# A nanobody interface on Psychrobacter TusD

The target was TusD, a sulfurtransferase complex subunit from Psychrobacter. Its site combined strand residues, neighbouring helices and loops near the start of the chain. The binder was a 121-residue nanobody, numbered sequentially rather than by an antibody scheme. All structures and binding outcomes here came from computational prediction, and none was measured.

Target sequence: MTTTTPLLLITADPSHPLAHLALRYARAYLNGAANSDDIDHTDTNSTGTGGSDNATSEQPLLNVFFYGDSAHIANRLRWQSADQLDLTKEWQSLAEQYQLPLPVCVSTALSRGVSDVDNSSRHQLDGTNLATGFTLVGLSELAMMMQDDCRLIQF

Starting nanobody: QVQLQESGGGLVQAGGSLRLSCAASRSIVFFSNMNWYRQPPGMQRELVATINVMEKLNYADSVKGRFTISRDRARNTVYLQMNSLKPEDTGVYYCNAQQRVRRGGGFVDYWGQGTQVTVSS

Folding the sequences together gives this model.
């Protein structure tokens, strides 16, 4: 394992094998981090109880960014047959379990018909469909994530 | 480094309202939790309200029904709407942001400097 938190840049659409590989990578990585927490006897419910640590140990648990066709993963109205993995719900489950932010590029989401309340109001769109847990952000946020020492993995 | 700046505190009579704001120096979408704490005179800091990455809200029992936490991601701001204020709500109110970190399974905490709320009878 590298000492640098990975940045998962997810670009593949929900039907592409790489979209599923991205989820599998994130899940496996996060499960490994949880095992480390248990070994340290760290309380798994450390919200509001943790000590401050200002060094390299302040690296985020995992960085994820959805860009391009992967924006469809954030569409709560995307139908998926019951016998197939629902990537939207799987990412929501990871976000809830690990308190993981799920930023999505706003321009690529809007151009693909995925919007939230603020952007639909701003652009006079008739509806919203962003799945809970996902947030629309500008590409400047991705640039900031990449300025930090990171290990980029594109899917 | 993340900087948080509270505003909106002041002196208000019991039964009144205040709206606290917490402006962040970077996008709040990258935090796992945004919280409001308060420290009453002579007491320890206590959690008042939380909003997490899944928009789940939690409130201290003493403020349920009177206080509302919200956030505006476009303005990088978290709010605490405080209604029906009581003298026991007096204290310094702190904004807190948490980010889930790799080591220890914990969070790193970022704190504002606090804003005084005084509720007179």
């Amino acid at each position: 394992m590298t000492t640098t938190t990975p940045l998962l840049l997810i670009t593949a659409d929900p039907s592409h094998p790489l979209a599923h590989l991205a989820l599998r990578y994130a899940r496996a990585y996060l499960n490994g981090a949880a095992n480390s927490d248990d070994i340290d006897h760290t309380d798994t419910n450390s919200t509001g109880t943790g000590g401050s640590d200002n060094a390299t140990s302040e690296q985020p648990l995992l960085n994820v960014f959805f860009y391009g066709d992967s924006a469809h993963i954030a569409n709560r109205l995307r139908w998926q047959s019951a016998d197939q993995l629902d990537l939207t719900k799987e990412w929501q489950s990871l976000a809830e379990q690990y308190q993981l932010p799920l930023p999505v590029c706003v321009s690529t989401a809007l151009s693909r018909g995925v919007s939230d309340v603020d952007n639909s109001s701003r652009h006079q769109l008739d509806g919203t469909n962003l799945a809970t847990g996902f947030t629309l952000v500008g590409l400047s946020e991705l640039a900031m994530m990449m300025q930090d020492d990171c290990r980029l993995i594109q899917f | 480094q993340v900087q948080l700046q509270e505003s909106g505190g002041g002196l208000v009579q019991a039964g009144g309202s205040l709206r606290l704001s917490c402006a962040a120096s970077r996008s709040i979408v990258f935090f796992s939790n945004m919280n409001w704490y308060r420290q009453p005179p002579g007491m320890q800091r206590e959690l008042v309200a939380t909003i997490n990455v899944m928009e789940k809200l939690n409130y201290a029992d003493s403020v349920k029904g009177r206080f509302t936490i919200s956030r505006d991601r476009a303005r990088n701001t978290v709010y605490l709407q405080m209604n029906s204020l009581k003298p026991e709500d007096t204290g310094v109110y702190y904004c807190n942001a948490q980010q889930r970190v790799r080591r220890g399974g914990g969070f790193v905490d970022y704190w504002g400097q606090g804003t005084q709320v005084t509720v007179s009878s």

At the start, the binder's CDR1 lay against target Pro103, Thr135, Val137, Glu141 and Met145. CDR2 met the target around Gln92 to Gln99, while CDR3 ran along target Glu58, Gln59 and Leu61. Every replacement below was made in the binder and compared with the working design, the best one up to that point.

## The CDR1 and CDR3 contacts

The first design, Val29 to Ile with Arg100 to Ser, was predicted to be deleterious. Ile29 kept target Val137 but traded Thr135 for Glu141, and binder Phe30 lost target Pro103. Ser100 preserved the backbone hydrogen bond to target Leu61 and added a bond to the Tyr98 backbone. Disturbed CDR1 packing may have outweighed that gain, and the starting design stayed.

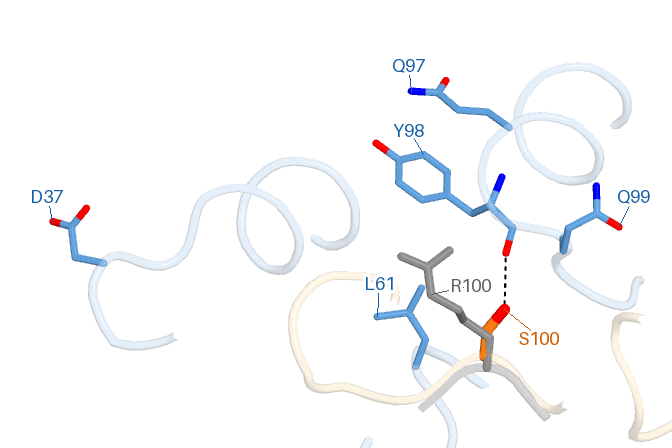
Arg100 to Ser near target Leu61, Tyr98 and Gln99, with the old side chain gray, the new one orange and target residues blue. The close-ups each come from a single predicted structure, whose polar contacts are dashed; the discussion ignores those that don't recur across predictions.

Val101 to His with Gly105 to Asn was predicted to be strongly deleterious. Val101 had rested against target Glu58 and Gln59, whereas histidine only grazed that stretch, and the binder shifted. Position 105 made little contact either way, though losing glycine may have restricted the loop.

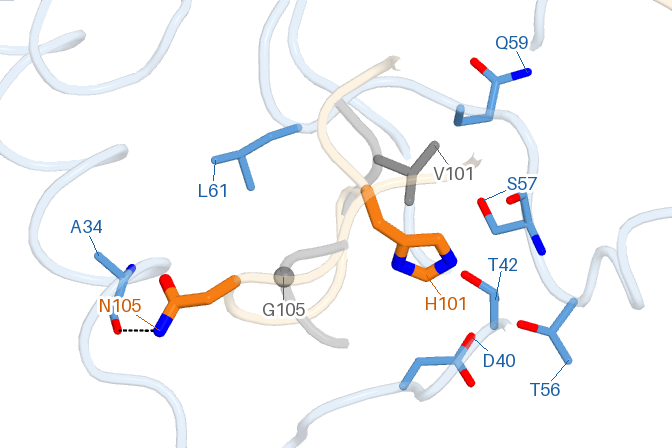
Val101 to His and Gly105 to Asn, with target Ala34, Ser57, Gln59 and Leu61.

Ser27 to Asn with Gly104 to Ser was predicted to be beneficial, and this became the working design. Both positions had been marginal to the interface. Asn27 now hydrogen bonded to target Glu141, and Ser104 to the backbone of target Ala34. Target Val137 passed from binder Val29 to Phe30. Either new hydrogen bond could have helped.

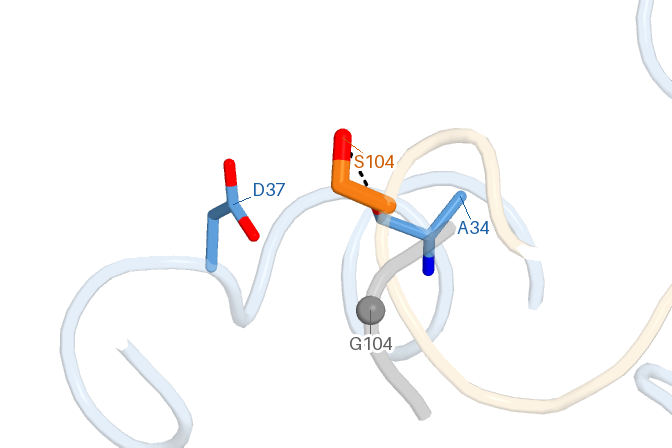
Gly104 to Ser beside target Ala34 and Asp37, with the old binder overlaid on the new pose.

The prediction was neutral for Asn33 to Ser with Gln99 to Leu. Position 33 lost a faint contact with the target's own Gln99, and binder position 99 still only brushed target Pro60. Binder Asn52 gained a hydrogen bond to target Gln99, while Arg102 lost one to target Thr5. These changes may have cancelled, and the pair was not kept.

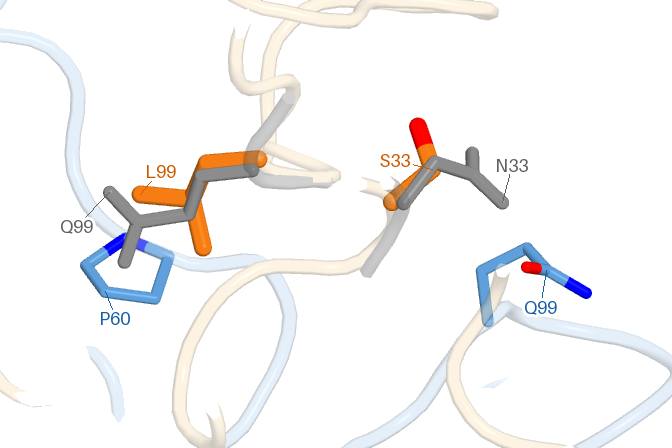
Gln99 to Leu and Asn33 to Ser, with target Pro60 and Gln99.

Phe31 to Leu with Val101 to Phe was predicted to be highly deleterious. Leu31 gained packing on target Pro101, Thr135, Val137 and Glu141, but Phe101 left the Ser57 to Gln59 stretch that valine had covered. The binder moved, and Asn27 lost its bond to target Glu141. Both ring-bearing replacements at 101 had lost that stretch, suggesting limited room there.

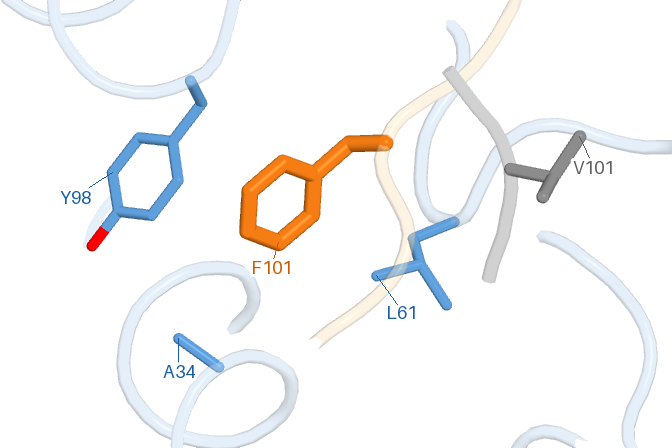
Val101 to Phe near target Ala34, Leu61 and Tyr98, with the old binder overlaid on the new pose.

## Around target Glu141 and Gln99

Phe30 to Tyr with Val53 to Asn was predicted to be beneficial, and both were carried forward. Tyr30 kept its ring against target Glu141 and Met145 and hydrogen bonded to Glu141, while binder Val29 took over target Pro103 and Val137. Val53 had only packed against target Gln99 and Pro101. Asn53 retained Gln99 and bonded to the backbone of target Ala95 and Leu100, plausibly satisfying polar groups that valine could not.

Binder Arg73 also gained a hydrogen bond to target Thr135, although Asn27 lost its bond to target Glu141 and Ser32 its bond to the target Gln99 backbone. Neither replacement could be credited alone.

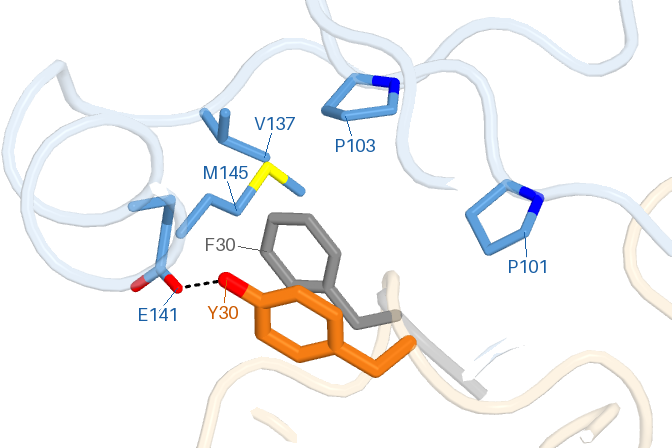
Phe30 to Tyr among target Pro103, Val137, Glu141 and Met145.

A strongly deleterious prediction followed for Lys56 to Arg with Arg100 to Gly. Arg56 made a salt bridge with target Glu96, where lysine had no stable contact. Gly100, however, lost arginine's backbone bond and packing with target Leu61 and its hydrogen bond to target Gln99. The binder shifted and Val101 paired with target Leu61 instead, suggesting that CDR3 had slipped along the target.

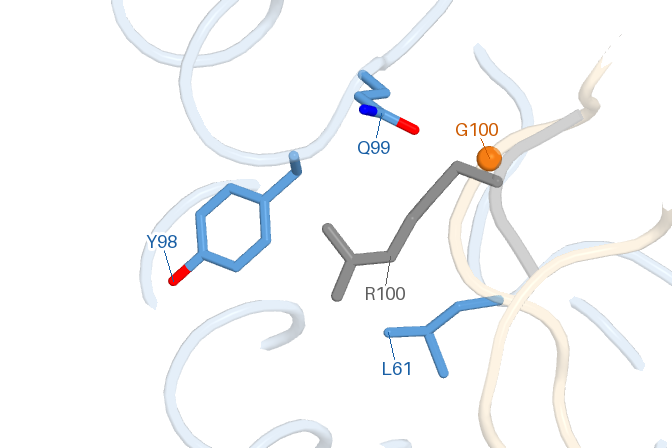
Arg100 to Gly beside target Leu61, Tyr98 and Gln99.

Asn53 to Tyr with Gly105 to Arg was also predicted to be severely deleterious. No reliable binding arrangement emerged, so the new contacts could not be read. Tyrosine may have been too large for asparagine's place against the backbone of target Ala95 and Leu100. Gly105 had made no stable contact but could have mattered to loop shape.

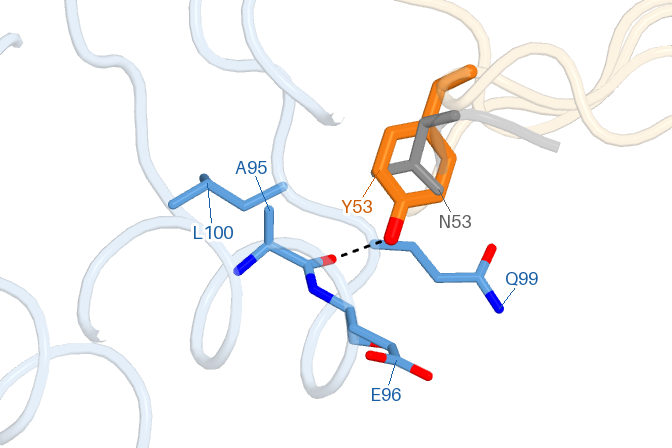
Asn53 to Tyr with target Ala95, Glu96, Gln99 and Leu100.

Ser32 to Val with Phe107 to Ala was predicted to have a large deleterious effect. Both original residues had lain against target Gln99. Valine still did, but alanine made no lasting contact. The binder moved, and Arg100 lost its backbone bond to target Leu61. Removing the ring or adding a branch may have unsettled the packing around that glutamine.

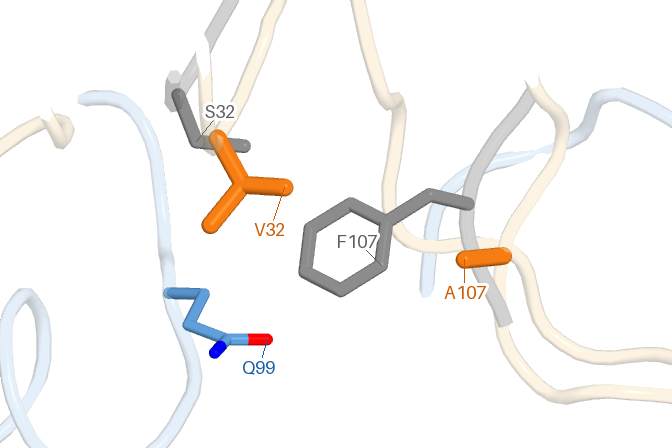
Ser32 to Val and Phe107 to Ala around target Gln99.

## The strand face and its neighbours

Val29 to Thr with Ser104 to Ala was predicted to be deleterious. Threonine, similar in shape but more polar, kept target Thr135 and Val137 and lost Pro103. Hydrogen bonds from binder Tyr30, Arg73 and Arg100 also disappeared. Ser104 had only grazed the target in the working design, as alanine now did, so position 29 seemed the likelier cause.

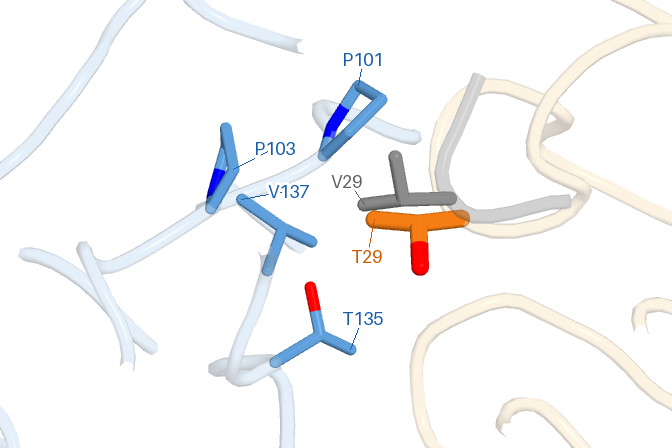
Val29 to Thr against target Pro101, Pro103, Thr135 and Val137.

For Tyr30 to Gly with Asn53 to Asp, the prediction was strongly deleterious. The binder could not be placed with confidence. Glycine removed the ring that had covered target Glu141 and Met145. Aspartate resembles asparagine in shape, but its charged side chain cannot donate hydrogen bonds to backbone carbonyls, which probably suited target Ala95 and Leu100 poorly.

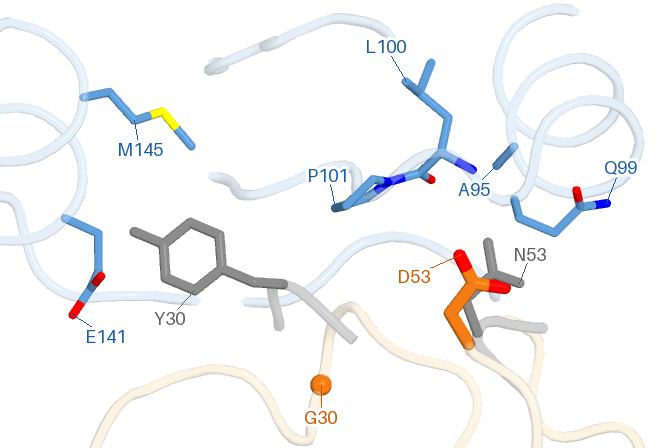
Asn53 to Asp and Tyr30 to Gly, overlaid on the earlier design's pose, with target Ala95, Leu100, Glu141 and Met145.

Ser32 to Thr with Lys56 to His was predicted to be deleterious. Thr32 kept target Gln99 and added Pro101, while His56 came only lightly against target Glu96. As in the Val32 design, binder Arg100 lost its backbone bond to target Leu61, hinting that extra bulk at 32 disturbed CDR3.

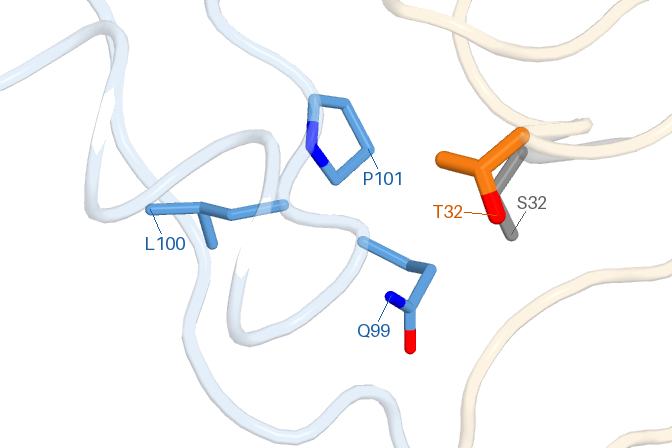
Ser32 to Thr beside target Gln99, Leu100 and Pro101.

Combining Val29 to Thr with Arg100 to Asn was predicted to be highly deleterious. Thr29 retained only target Thr135. Asn100 still touched target Leu61 and bonded to the Tyr98 backbone, but lost the hydrogen bonds to Leu61 and Gln99. Binder Arg102 lost a bond to target Gln59, and Arg103 its salt bridge with target Glu58. The milder result of the earlier Thr29 design suggested that Asn100 added to the damage.

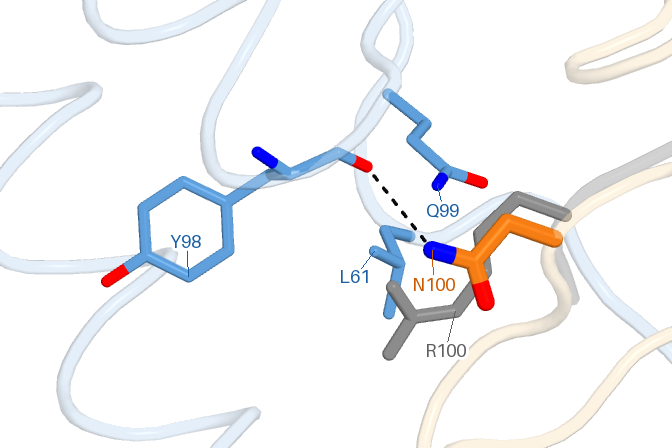
Arg100 to Asn beside target Leu61, Tyr98 and Gln99.

## The CDR2 patch and the CDR3 tip

Met54 to Asn with Arg102 to Trp was predicted to be severely deleterious. The model gave no dependable placement. Met54 had spread across target Gln92, Ala95, Glu96, Thr132 and Gly133, and Arg102 had hydrogen bonded to target Thr3, Thr5 and Gln59. A short amide and a rigid ring were probably poor substitutes for these long, flexible side chains.

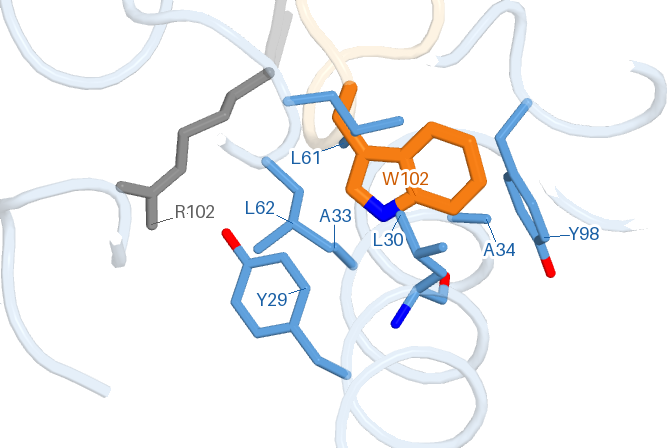
Arg102 to Trp, overlaid on the earlier design's pose, near target Tyr29, Leu61, Leu62 and Tyr98.

Ser32 to Leu with Ser104 to His drew a strongly deleterious prediction. Leu32 lost target Gln99, while His104 only skimmed the target around Ile39 to Asp43. The binder shifted, pulling Val29 off target Pro103, Thr135 and Val137. This again fitted the idea that position 32 had little spare room.

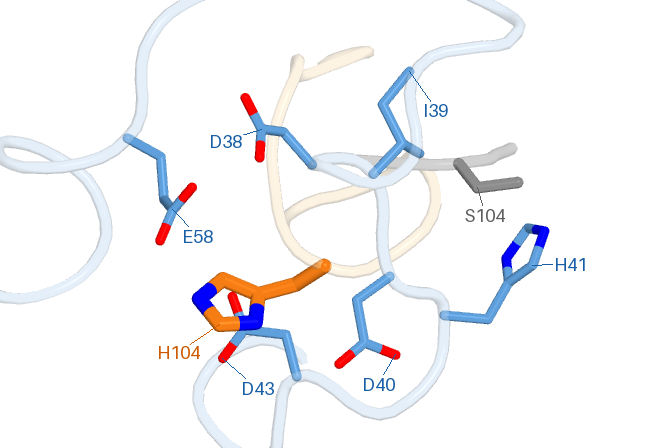
Ser104 to His near target Ile39, Asp40 and Asp43, with the old binder overlaid on the new pose.

Tyr30 to Phe with Met54 to Val was predicted to be deleterious. Phe30 packed more widely but could not hydrogen bond to target Glu141, and binder Val29 lost target Pro103 and Val137. The shorter Val54 kept target Ala95 and Glu96 but no longer reached Gln92, Thr132 or Gly133. The returning hydrogen bonds of binder Asn27 and Ser32 apparently did not compensate.

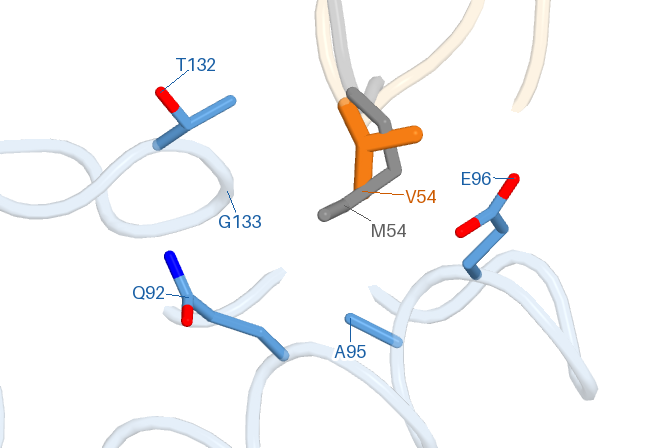
Met54 to Val with target Gln92, Ala95, Glu96, Thr132 and Gly133.

## What TusD wants from a binder

The best design carried Ser27 to Asn, Phe30 to Tyr, Val53 to Asn and Gly104 to Ser. It ranked far above the start in predicted binding, with a confidently modelled interface.

Final nanobody: QVQLQESGGGLVQAGGSLRLSCAASRNIVYFSNMNWYRQPPGMQRELVATINNMEKLNYADSVKGRFTISRDRARNTVYLQMNSLKPEDTGVYYCNAQQRVRRSGGFVDYWGQGTQVTVSS

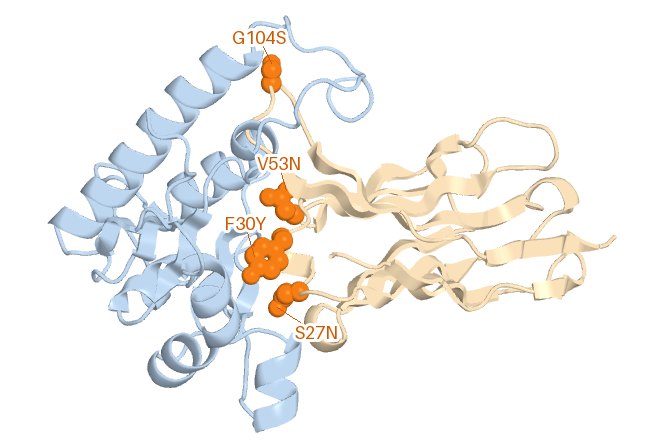
The final complex, with the target pale blue, the binder pale orange and side chains differing from the start as orange spheres.

Because replacements came in pairs, preferences at single positions remained inferences. In CDR1, the predictions favored a compact nonpolar Val29 on target Pro103, Thr135 and Val137, and Tyr30, whose ring and hydroxyl suited target Met145 and Glu141. In CDR2, they favored a small, neutral hydrogen bond donor at 53 for the target Ala95 and Leu100 backbone, beside a long, flexible Met54. Around target Gln99, they favored a small Ser32 and an aromatic Phe107.

In CDR3, the predictions favored Arg100, Val101 and Arg102, retained along with Arg103, which together followed target Ser57 to Leu61 through backbone pairing, packing and a salt bridge to Glu58. Binder Asn27 and Ser104 came in with a predicted gain, but their hydrogen bonds did not persist.

The predictions disfavored larger side chains at binder position 32, rings at 101, tyrosine or aspartate at 53, and shorter residues at 54 or 100. New contacts elsewhere did not rescue designs that loosened the Val29 packing or the backbone pairing with target Leu61.